Designing a nanobody against a RelE/ParE family toxin

The chemical problem at this site is that greasy side chains, exposed backbone and charges of both signs lie close together, largely on loops and strands. A binder has to cover that mixed surface without burying polar groups that then have no partner. The target is a type II toxin-antitoxin system RelE/ParE family toxin from Pseudomonadota, and the binder is a 118-residue nanobody. All structures and binding effects here are computed estimates, and none has been tested experimentally.

Target sequence: MPELEWTELARADLLAIVDYISDDNPDAAQRLKDDIEAKTAKLSEYPKLYRPGRILGTRELVVWANYVIVYSEDPFVVRILRVLHAAQQWPPAAAVSSSNPASQ

Starting nanobody: EVQLVESGGGLVQPGGSLRLSCAASDYTGSIEVMGWYRQAPGKGREFVAAIGIGGYINYADSVKGRFTISRDNSKNTVYLQMNSLRAEDTAVYYCAAVLDYSDGRNYWGQGTQVTVSS

Predicted complex (target, then binder):
């Protein structure tokens, strides 16, 4: 059973979302945090449960319809890479130096 | 910056085989994961297979047992051996690479057409 790890970026993502919600609704922020933590903890048992993500080698877990947890998995580790609101752009549009298959 | 160049596509009969190759150039570092997506006309792009730098492999359920992915890390090249091809495998096949997950980017090849038709 792989170990669960959170990247520094994913921890920062979660904190920013929880802080934003807490300004208006601290109870909802706590419930979201708890649910995200509970669902990501289950990924150690079921690392391939969710379908492949937009970035090769990743998978995406949706929480509350609005939040996307991006993670990678291998036999040794499940790594939480990002926690994003569904309206955020992912992957980022920045460096477009590679060929885009359909629209290059 | 890294460029991906695919080859090996073509026309093949049902039950036949093809071998795709994709070489990364203009990049000398390690590549976290390489793999393949495909896109049939009128459909979205779908995952086919991936292989990580440590050799860990994932396949889409629709190709498992028929396709074999491999890579040569010394050449930054990924291969897809496609056996027992079916009409539904007809698509443009795109090589993809992720240099580092923190970058959050797929790099894409130009695509190579695979057509399975009798």
């Amino acid at each position: 059973m792989p170990e669960l790890e959170w990247t520094e970026l994913a921890r920062a993502d979660l904190l920013a979302i929880v802080d934003y919600i807490s300004d208006d609704n601290p109870d909802a922020a706590q419930r979201l945090k708890d649910d995200i933590e509970a669902k990501t903890a289950k990924l150690s048992e079921y690392p391939k449960l969710y379908r492949p993500g937009r970035i090769l080698g990743t998978r995406e877990l949706v929480v509350w319809a609005n939040y996307v947890i991006v993670y990678s998995e291998d036999p040794f580790v499940v790594r939480i890479l990002r926690v994003l609101h569904a309206a955020q752009q992912w992957p980022p549009a920045a460096a477009v130096s590679s060929s885009n298959p359909a629209s290059q | 910056e890294v460029q991906l160049v695919e080859s090996g596509g073509g026309l093949v009969q049902p039950g036949g085989s093809l071998r795709l190759s994709c070489a990364a150039s203009d990049y000398t570092g390690s590549i976290e994961v390489m793999g393949w997506y495909r896109q049939a006309p009128g459909k979205g792009r779908e995952f086919v297979a991936a292989i990580g730098i440590g050799g860990y492999i994932n396949y889409a359920d629709s190709v498992k047992g028929r396709f074999t992915i491999s890579r040569d890390n010394s050449k930054n090249t990924v291969y897809l051996q496609m056996n027992s091809l079916r009409a539904e495998d007809t698509a443009v096949y795109y090589c993809a690479a992720v240099l580092d997950y923190s970058d959050g980017r797929n790099y894409w090849g130009q695509g190579t057409q695979v057509t399975v038709s009798s």

Numbering runs sequentially along each chain and follows no antibody scheme. In the starting model, binder residues V33, Y37, F47, A50 and V98 surround target L56, while binder Y37, Y101 and N106 hydrogen bond to the backbone of the same loop. In CDR2, binder Y56 and N58 meet a charged patch formed by target K48, R59 and E73. Each design is compared with the best one so far, which I call the baseline.

The first design is V33Y+G104F. Binder V33 in CDR1 rests against target L56 and G57, and G104 in CDR3 only grazes target I55, W90, P91 and P92. The predicted outcome for engagement of the target is an improvement, and both mutations enter the baseline. Y33 keeps the valine's partners, while F104 reaches target I55, V70, R82, L84 and W90. Binder Y101 also gains contact with target I55 and a hydrogen bond to the L56 backbone. Filling a largely hydrophobic patch is a plausible reason, though this design cannot divide the credit between the mutations.

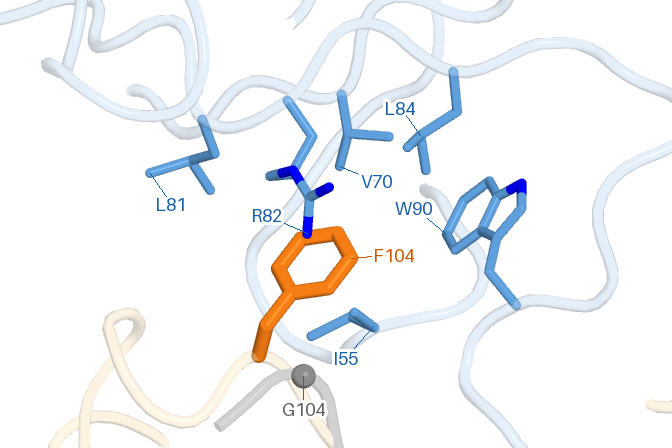
G104F is shown with the old residue in gray, the new one in orange, and target I55, V70, L81, R82, L84 and W90 in blue. These views use one predicted model apiece and draw its polar contacts as dashes; the text follows the consensus of the predictions, so the two can differ.

N58D changes the CDR2 asparagine that hydrogen bonds to target K48 and R59. Computed against the baseline, it is negative for binding, so N58 stays. The aspartate forms salt bridges with both residues, but it also sits close to target E73. Repulsion from that glutamate, along with the cost of stripping water from a charge, probably outweighs the new attraction.

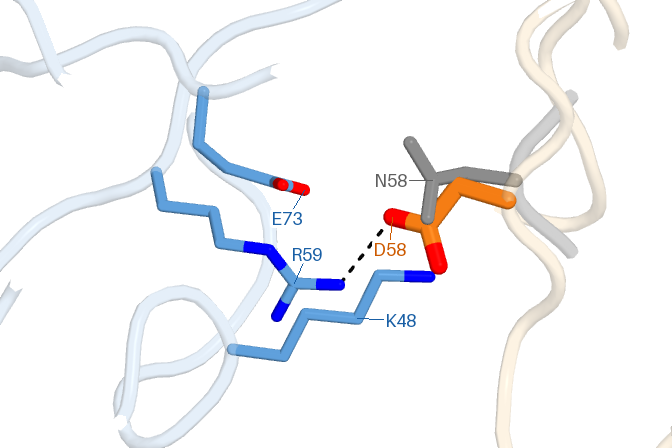
N58D is shown beside target K48, R59 and E73.

N106Y replaces a CDR3 asparagine that hydrogen bonds to the backbone of target R54 and L56 and lies against I55. With this mutation, the nanobody likely ranks far below the baseline as a binder. The model cannot place it reliably, so there are no new contacts to read. I infer that a compact amide suits this stretch of backbone, and that a long aromatic side chain cannot reproduce its geometry.

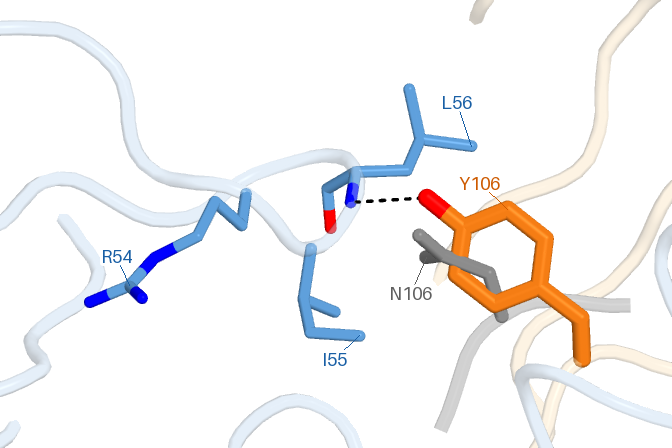
N106Y is shown with target R54, I55 and L56.

G35Y+Y101S alters a CDR1 glycine that just brushes target L56, and a CDR3 tyrosine that contacts target I55, G57, T58, S72 and L81 and hydrogen bonds to the L56 and G57 backbone. In this variant, predicted recognition of the target is far poorer. No trustworthy complex emerges. A ring at binder position 35 may crowd target L56, serine may leave too much surface uncovered, or both may apply.

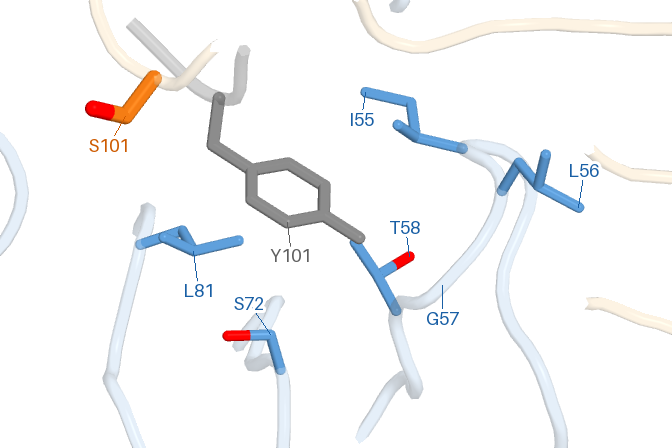
Y101S, laid onto the earlier design's pose, is shown with target I55, L56, G57, T58, S72 and L81.

N58T returns to the asparagine that bonds to target K48 and R59. My guess from the modelling is that it leaves binding about unchanged, and the baseline keeps N58. Threonine makes only glancing contact with target R59. Those hydrogen bonds therefore seem to bring little net benefit, perhaps because water satisfies the same groups nearly as well.

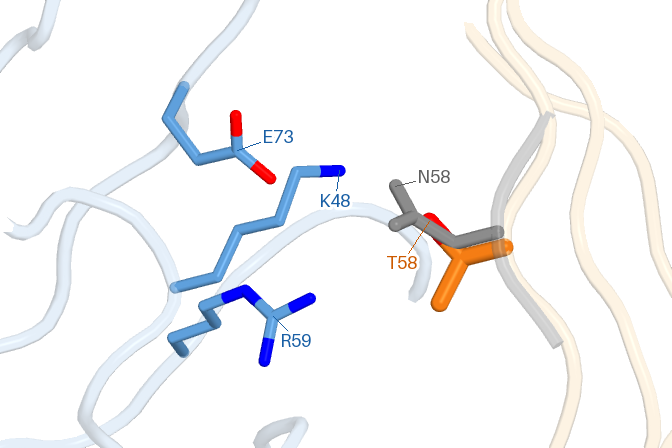
N58T is shown near target K48, R59 and E73.

D103E+F104G changes neighbours in CDR3. D103 has no consistent partner on the target, whereas F104 lies against target I55, V70, R82, L84 and W90. Compared with the baseline, the pair produces much looser predicted binding and is dropped. E103 skims target P92, and G104 hardly reaches target I55, W90, P91 and P92. Binder Y101 loses its bond to the target L56 backbone, although binder V98 gains contact with target I55. Losing the ring is the likelier cause, but this pair alone cannot establish that.

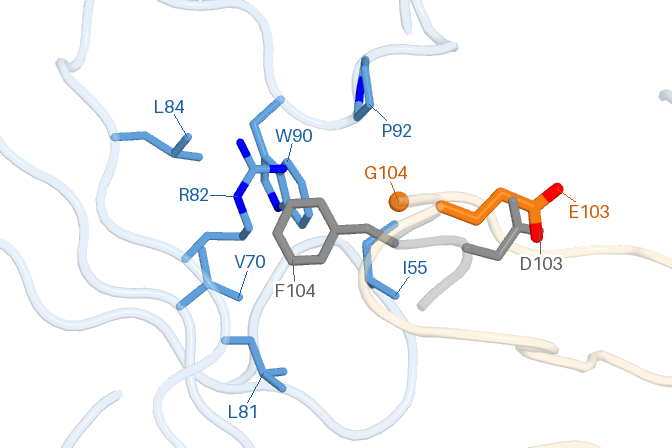
D103E+F104G is shown with target I55, V70, L81, R82, L84, W90 and P92.

Y33H+Y56K replaces the CDR1 tyrosine lying on target L56 and G57, together with the CDR2 tyrosine that hydrogen bonds to target K48 and E73 and covers E73, D74 and P75. The computed outcome for target engagement is a large loss. The binder has no dependable placement, so any explanation is tentative. Histidine offers less hydrophobic surface, and lysine gives up a flat ring while bringing positive charge toward target K48.

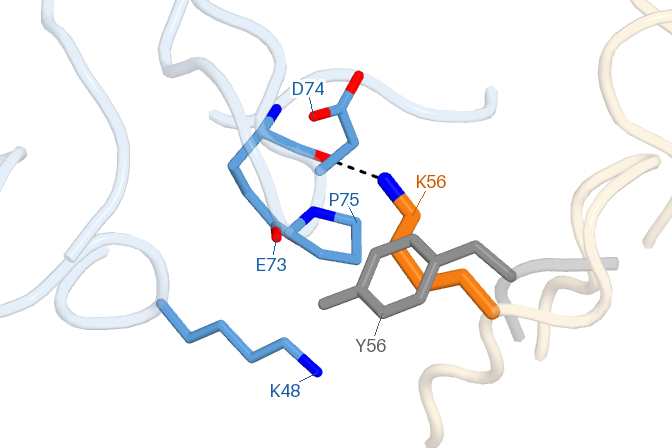
Y56K is shown with target K48, E73, D74 and P75.

F104G, now on its own, removes the ring that touches target I55, V70, R82, L84 and W90. Computed against the baseline, it is strongly negative for binding. The model no longer settles on a convincing complex. Since binder Y33 is still present, this isolates F104 as a major contributor, probably through the hydrophobic surface it buries.

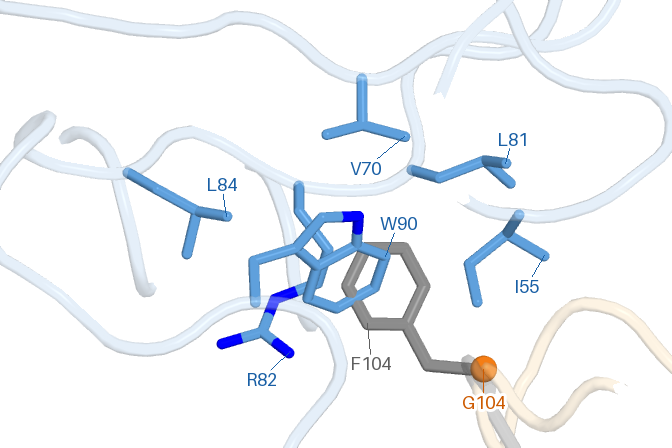
F104G is shown among target I55, V70, L81, R82, L84 and W90.

N58Y puts an aromatic ring in place of the amide that bonds to target K48 and R59. With it, the nanobody likely ranks far below the baseline as a binder. No reliable bound arrangement is found. Because threonine is tolerated here without those hydrogen bonds, excess bulk is a better explanation than their loss.

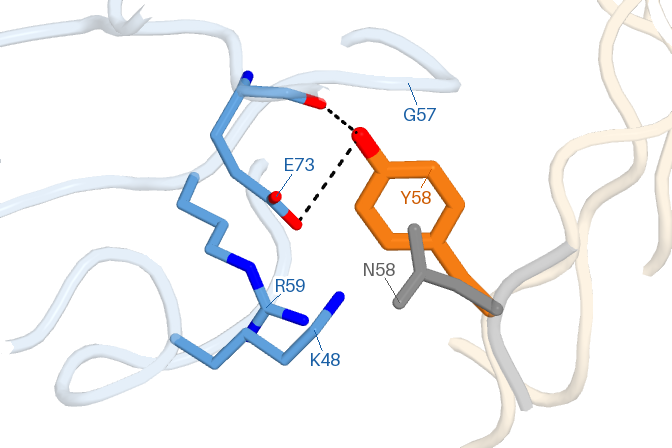
N58Y is shown with target K48, G57, R59 and E73.

Y33I changes the CDR1 ring resting on target L56 and G57. In this variant, modelled recognition of the target is poorer, so Y33 stays. Isoleucine still touches L56 but no longer reaches G57. Elsewhere, binder R45 gains a hydrogen bond to target N100 and binder W108 settles against that residue, without making up the difference. The broader tyrosine probably covers the loop better than a branched aliphatic side chain does.

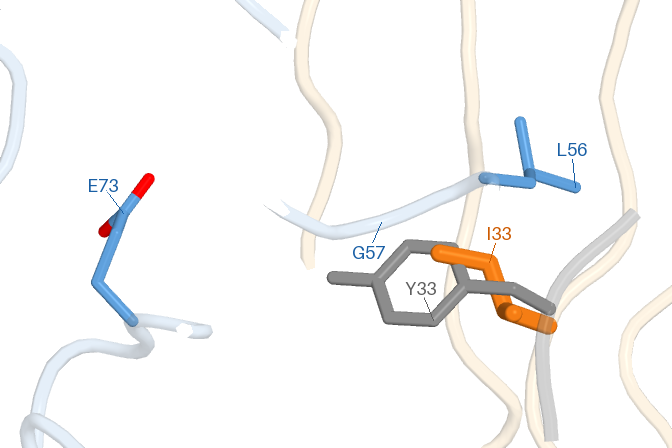
Y33I is shown beside target L56, G57 and E73.

Y101M replaces the CDR3 tyrosine that touches target I55, G57, T58, S72 and L81 and bonds to the L56 and G57 backbone. Going by the prediction, my guess is that it strengthens binding, and the baseline becomes V33Y+Y101M+G104F. Methionine keeps target G57, T58 and L81 and gives up the hydrogen bonds. Meanwhile, binder F104 trades target V70 and L84 for L81 and P92. A flexible nonpolar chain may let CDR3 seat more comfortably, even though its own list of contacts is shorter.

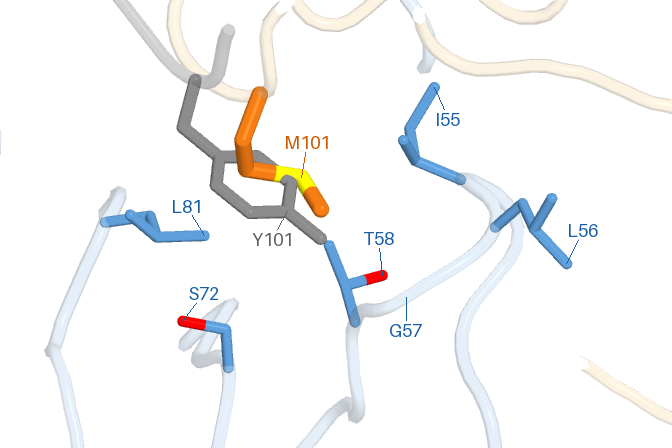
Y101M is shown with target I55, L56, G57, T58, S72 and L81.

R105H changes a CDR3 arginine that only grazes target I55. Compared with the new baseline, it produces roughly equivalent predicted binding and is not carried forward. Histidine lies against target A94. This looks like an exchange of one peripheral contact for another of similar worth.

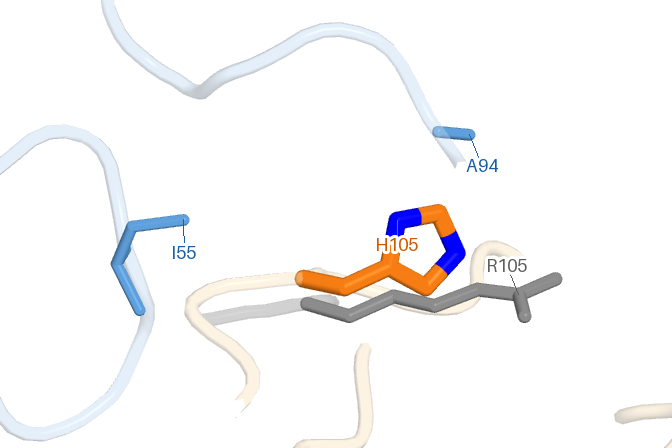
R105H is shown with target I55 and A94.

M34N alters a CDR1 methionine with only marginal contact to target L56. The predicted outcome for engagement is essentially no change, and M34 stays. Asparagine is just as marginal, while binder M101 picks up target I55. Position 34 usually faces the core of a nanobody, which may be why the interface hardly responds.

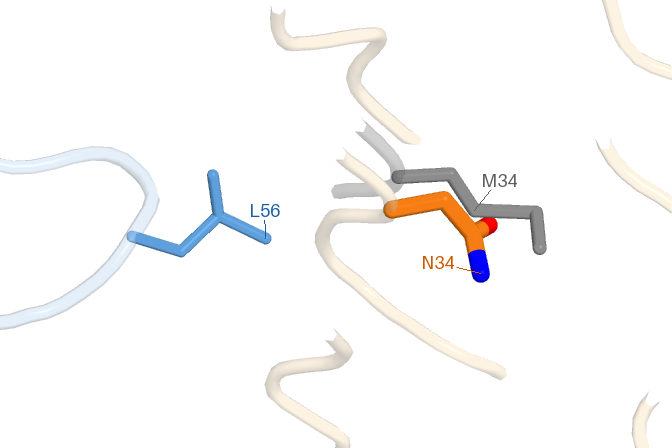
M34N is shown near target L56.

Y56P+A97Y changes the CDR2 tyrosine that bonds to target K48 and E73 and covers E73 through P75, along with a CDR3 alanine that scarcely meets target L56. Computed against the baseline, the pair is negative for binding. Proline makes no lasting target contact, and Y97 reaches L56 no better than alanine does. Binder N58 also loses its bond to target E73, and binder M101 loses target L81. I suspect the missing CDR2 ring, although extra bulk at position 97 could contribute.

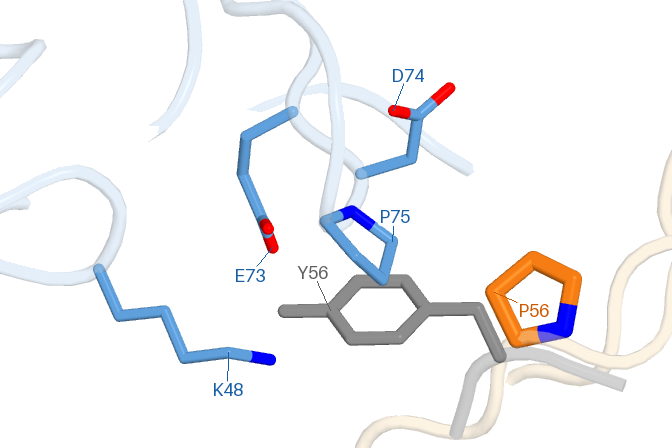
Y56P is shown with target K48, E73, D74 and P75.

Y56R changes only that tyrosine, with its contacts to target K48, E73, D74 and P75. In this variant, predicted recognition is far poorer. Arginine forms a salt bridge with target E73, bonds to its backbone and touches D74, but it also places positive charge near K48. Binder N58 loses its bond to target E73, and binder N106 loses contact with target I55. As with N58D, a charge that suits one member of this patch appears to conflict with another.

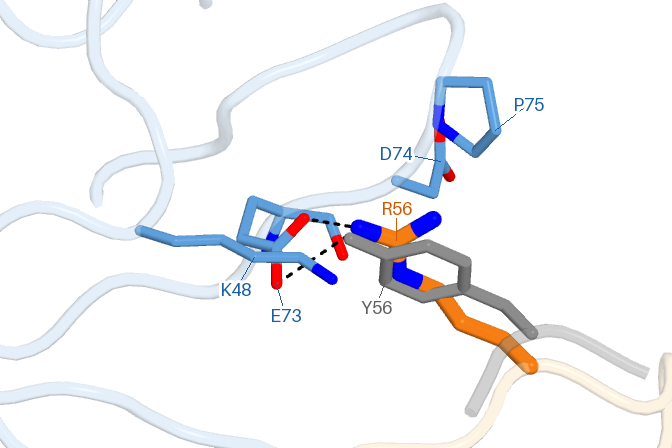
Y56R is shown beside target K48, E73, D74 and P75.

F104Y adds a hydroxyl to the ring that now sits against target L81, R82, W90 and P92. My guess from the model is that it weakens binding, so F104 stays. Tyrosine touches the same residues, so the contacts do not explain the loss. One possibility is that the hydroxyl sheds water without finding a hydrogen bond partner.

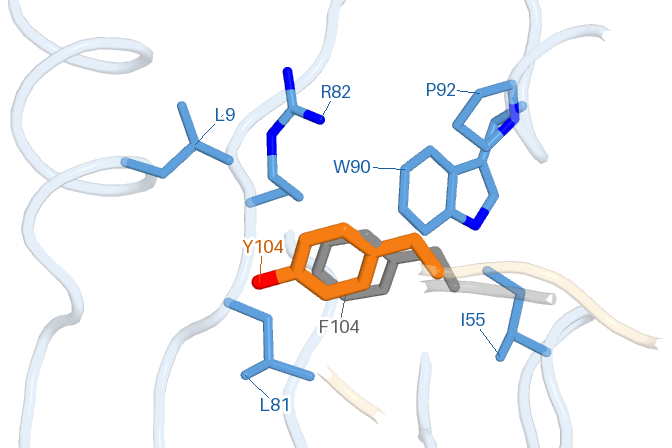
F104Y is shown among target L9, I55, L81, R82, W90 and P92.

D103E lengthens the CDR3 aspartate that has no consistent target contact. Compared with the baseline, it produces tighter predicted binding and is kept. Glutamate has no consistent partner either, so the contacts leave this gain unexplained. The result fits F104G being the harmful half of D103E+F104G, although that design had a different residue at binder position 101.

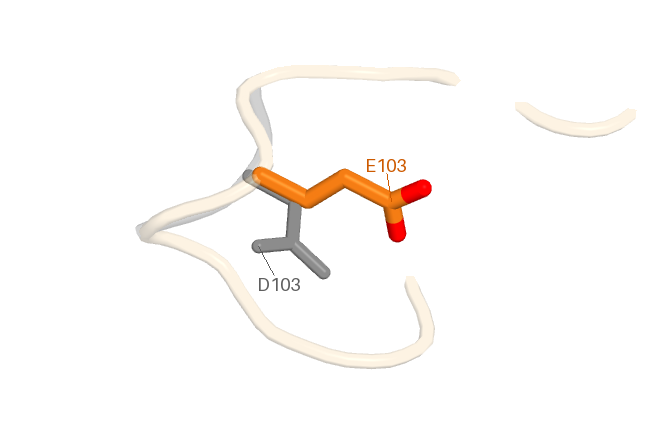
D103E is shown with no target residue close enough to be drawn.

The best design overall is V33Y+Y101M+D103E+G104F. It is predicted to be a far better binder than the starting nanobody, and its interface is modelled with confidence.

Final sequence: EVQLVESGGGLVQPGGSLRLSCAASDYTGSIEYMGWYRQAPGKGREFVAAIGIGGYINYADSVKGRFTISRDNSKNTVYLQMNSLRAEDTAVYYCAAVLDMSEFRNYWGQGTQVTVSS

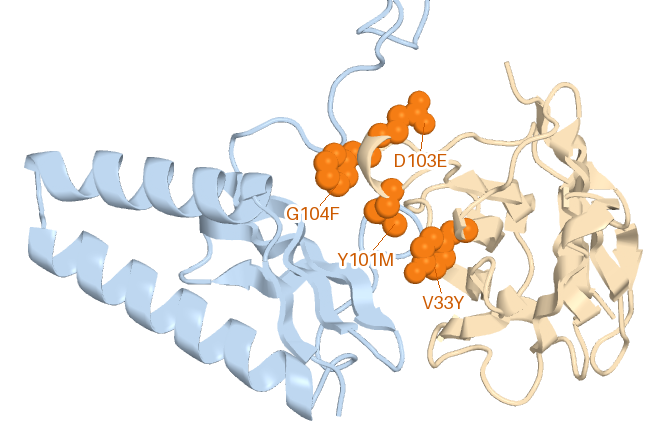
The whole final complex is shown with the target in pale blue, the binder in pale orange and the side chains that differ from the start as orange spheres.

The predictions favor a binder that encloses target L56 and pairs with the backbone around it. Binder Y33, Y37, F47, A50 and V98 supply the enclosure, with tyrosine preferred to isoleucine at 33. Binder Y37 and the small amide of N106 supply the backbone hydrogen bonds. Binder position 104 does best with phenylalanine, which in the final model meets target L9, I55, L81, R82, W90 and P92. Flexible, nonpolar methionine is favored at binder position 101, and glutamate at 103 for reasons the contacts do not reveal.

Facing target K48, R59 and E73, the predictions favor neutral polar side chains, namely tyrosine at binder position 56 and a small residue such as asparagine or threonine at 58. They argue against arginine at 56 or aspartate at 58 despite the salt bridges on offer, against tyrosine at 58 or 106, and against removing or hydroxylating the ring at 104.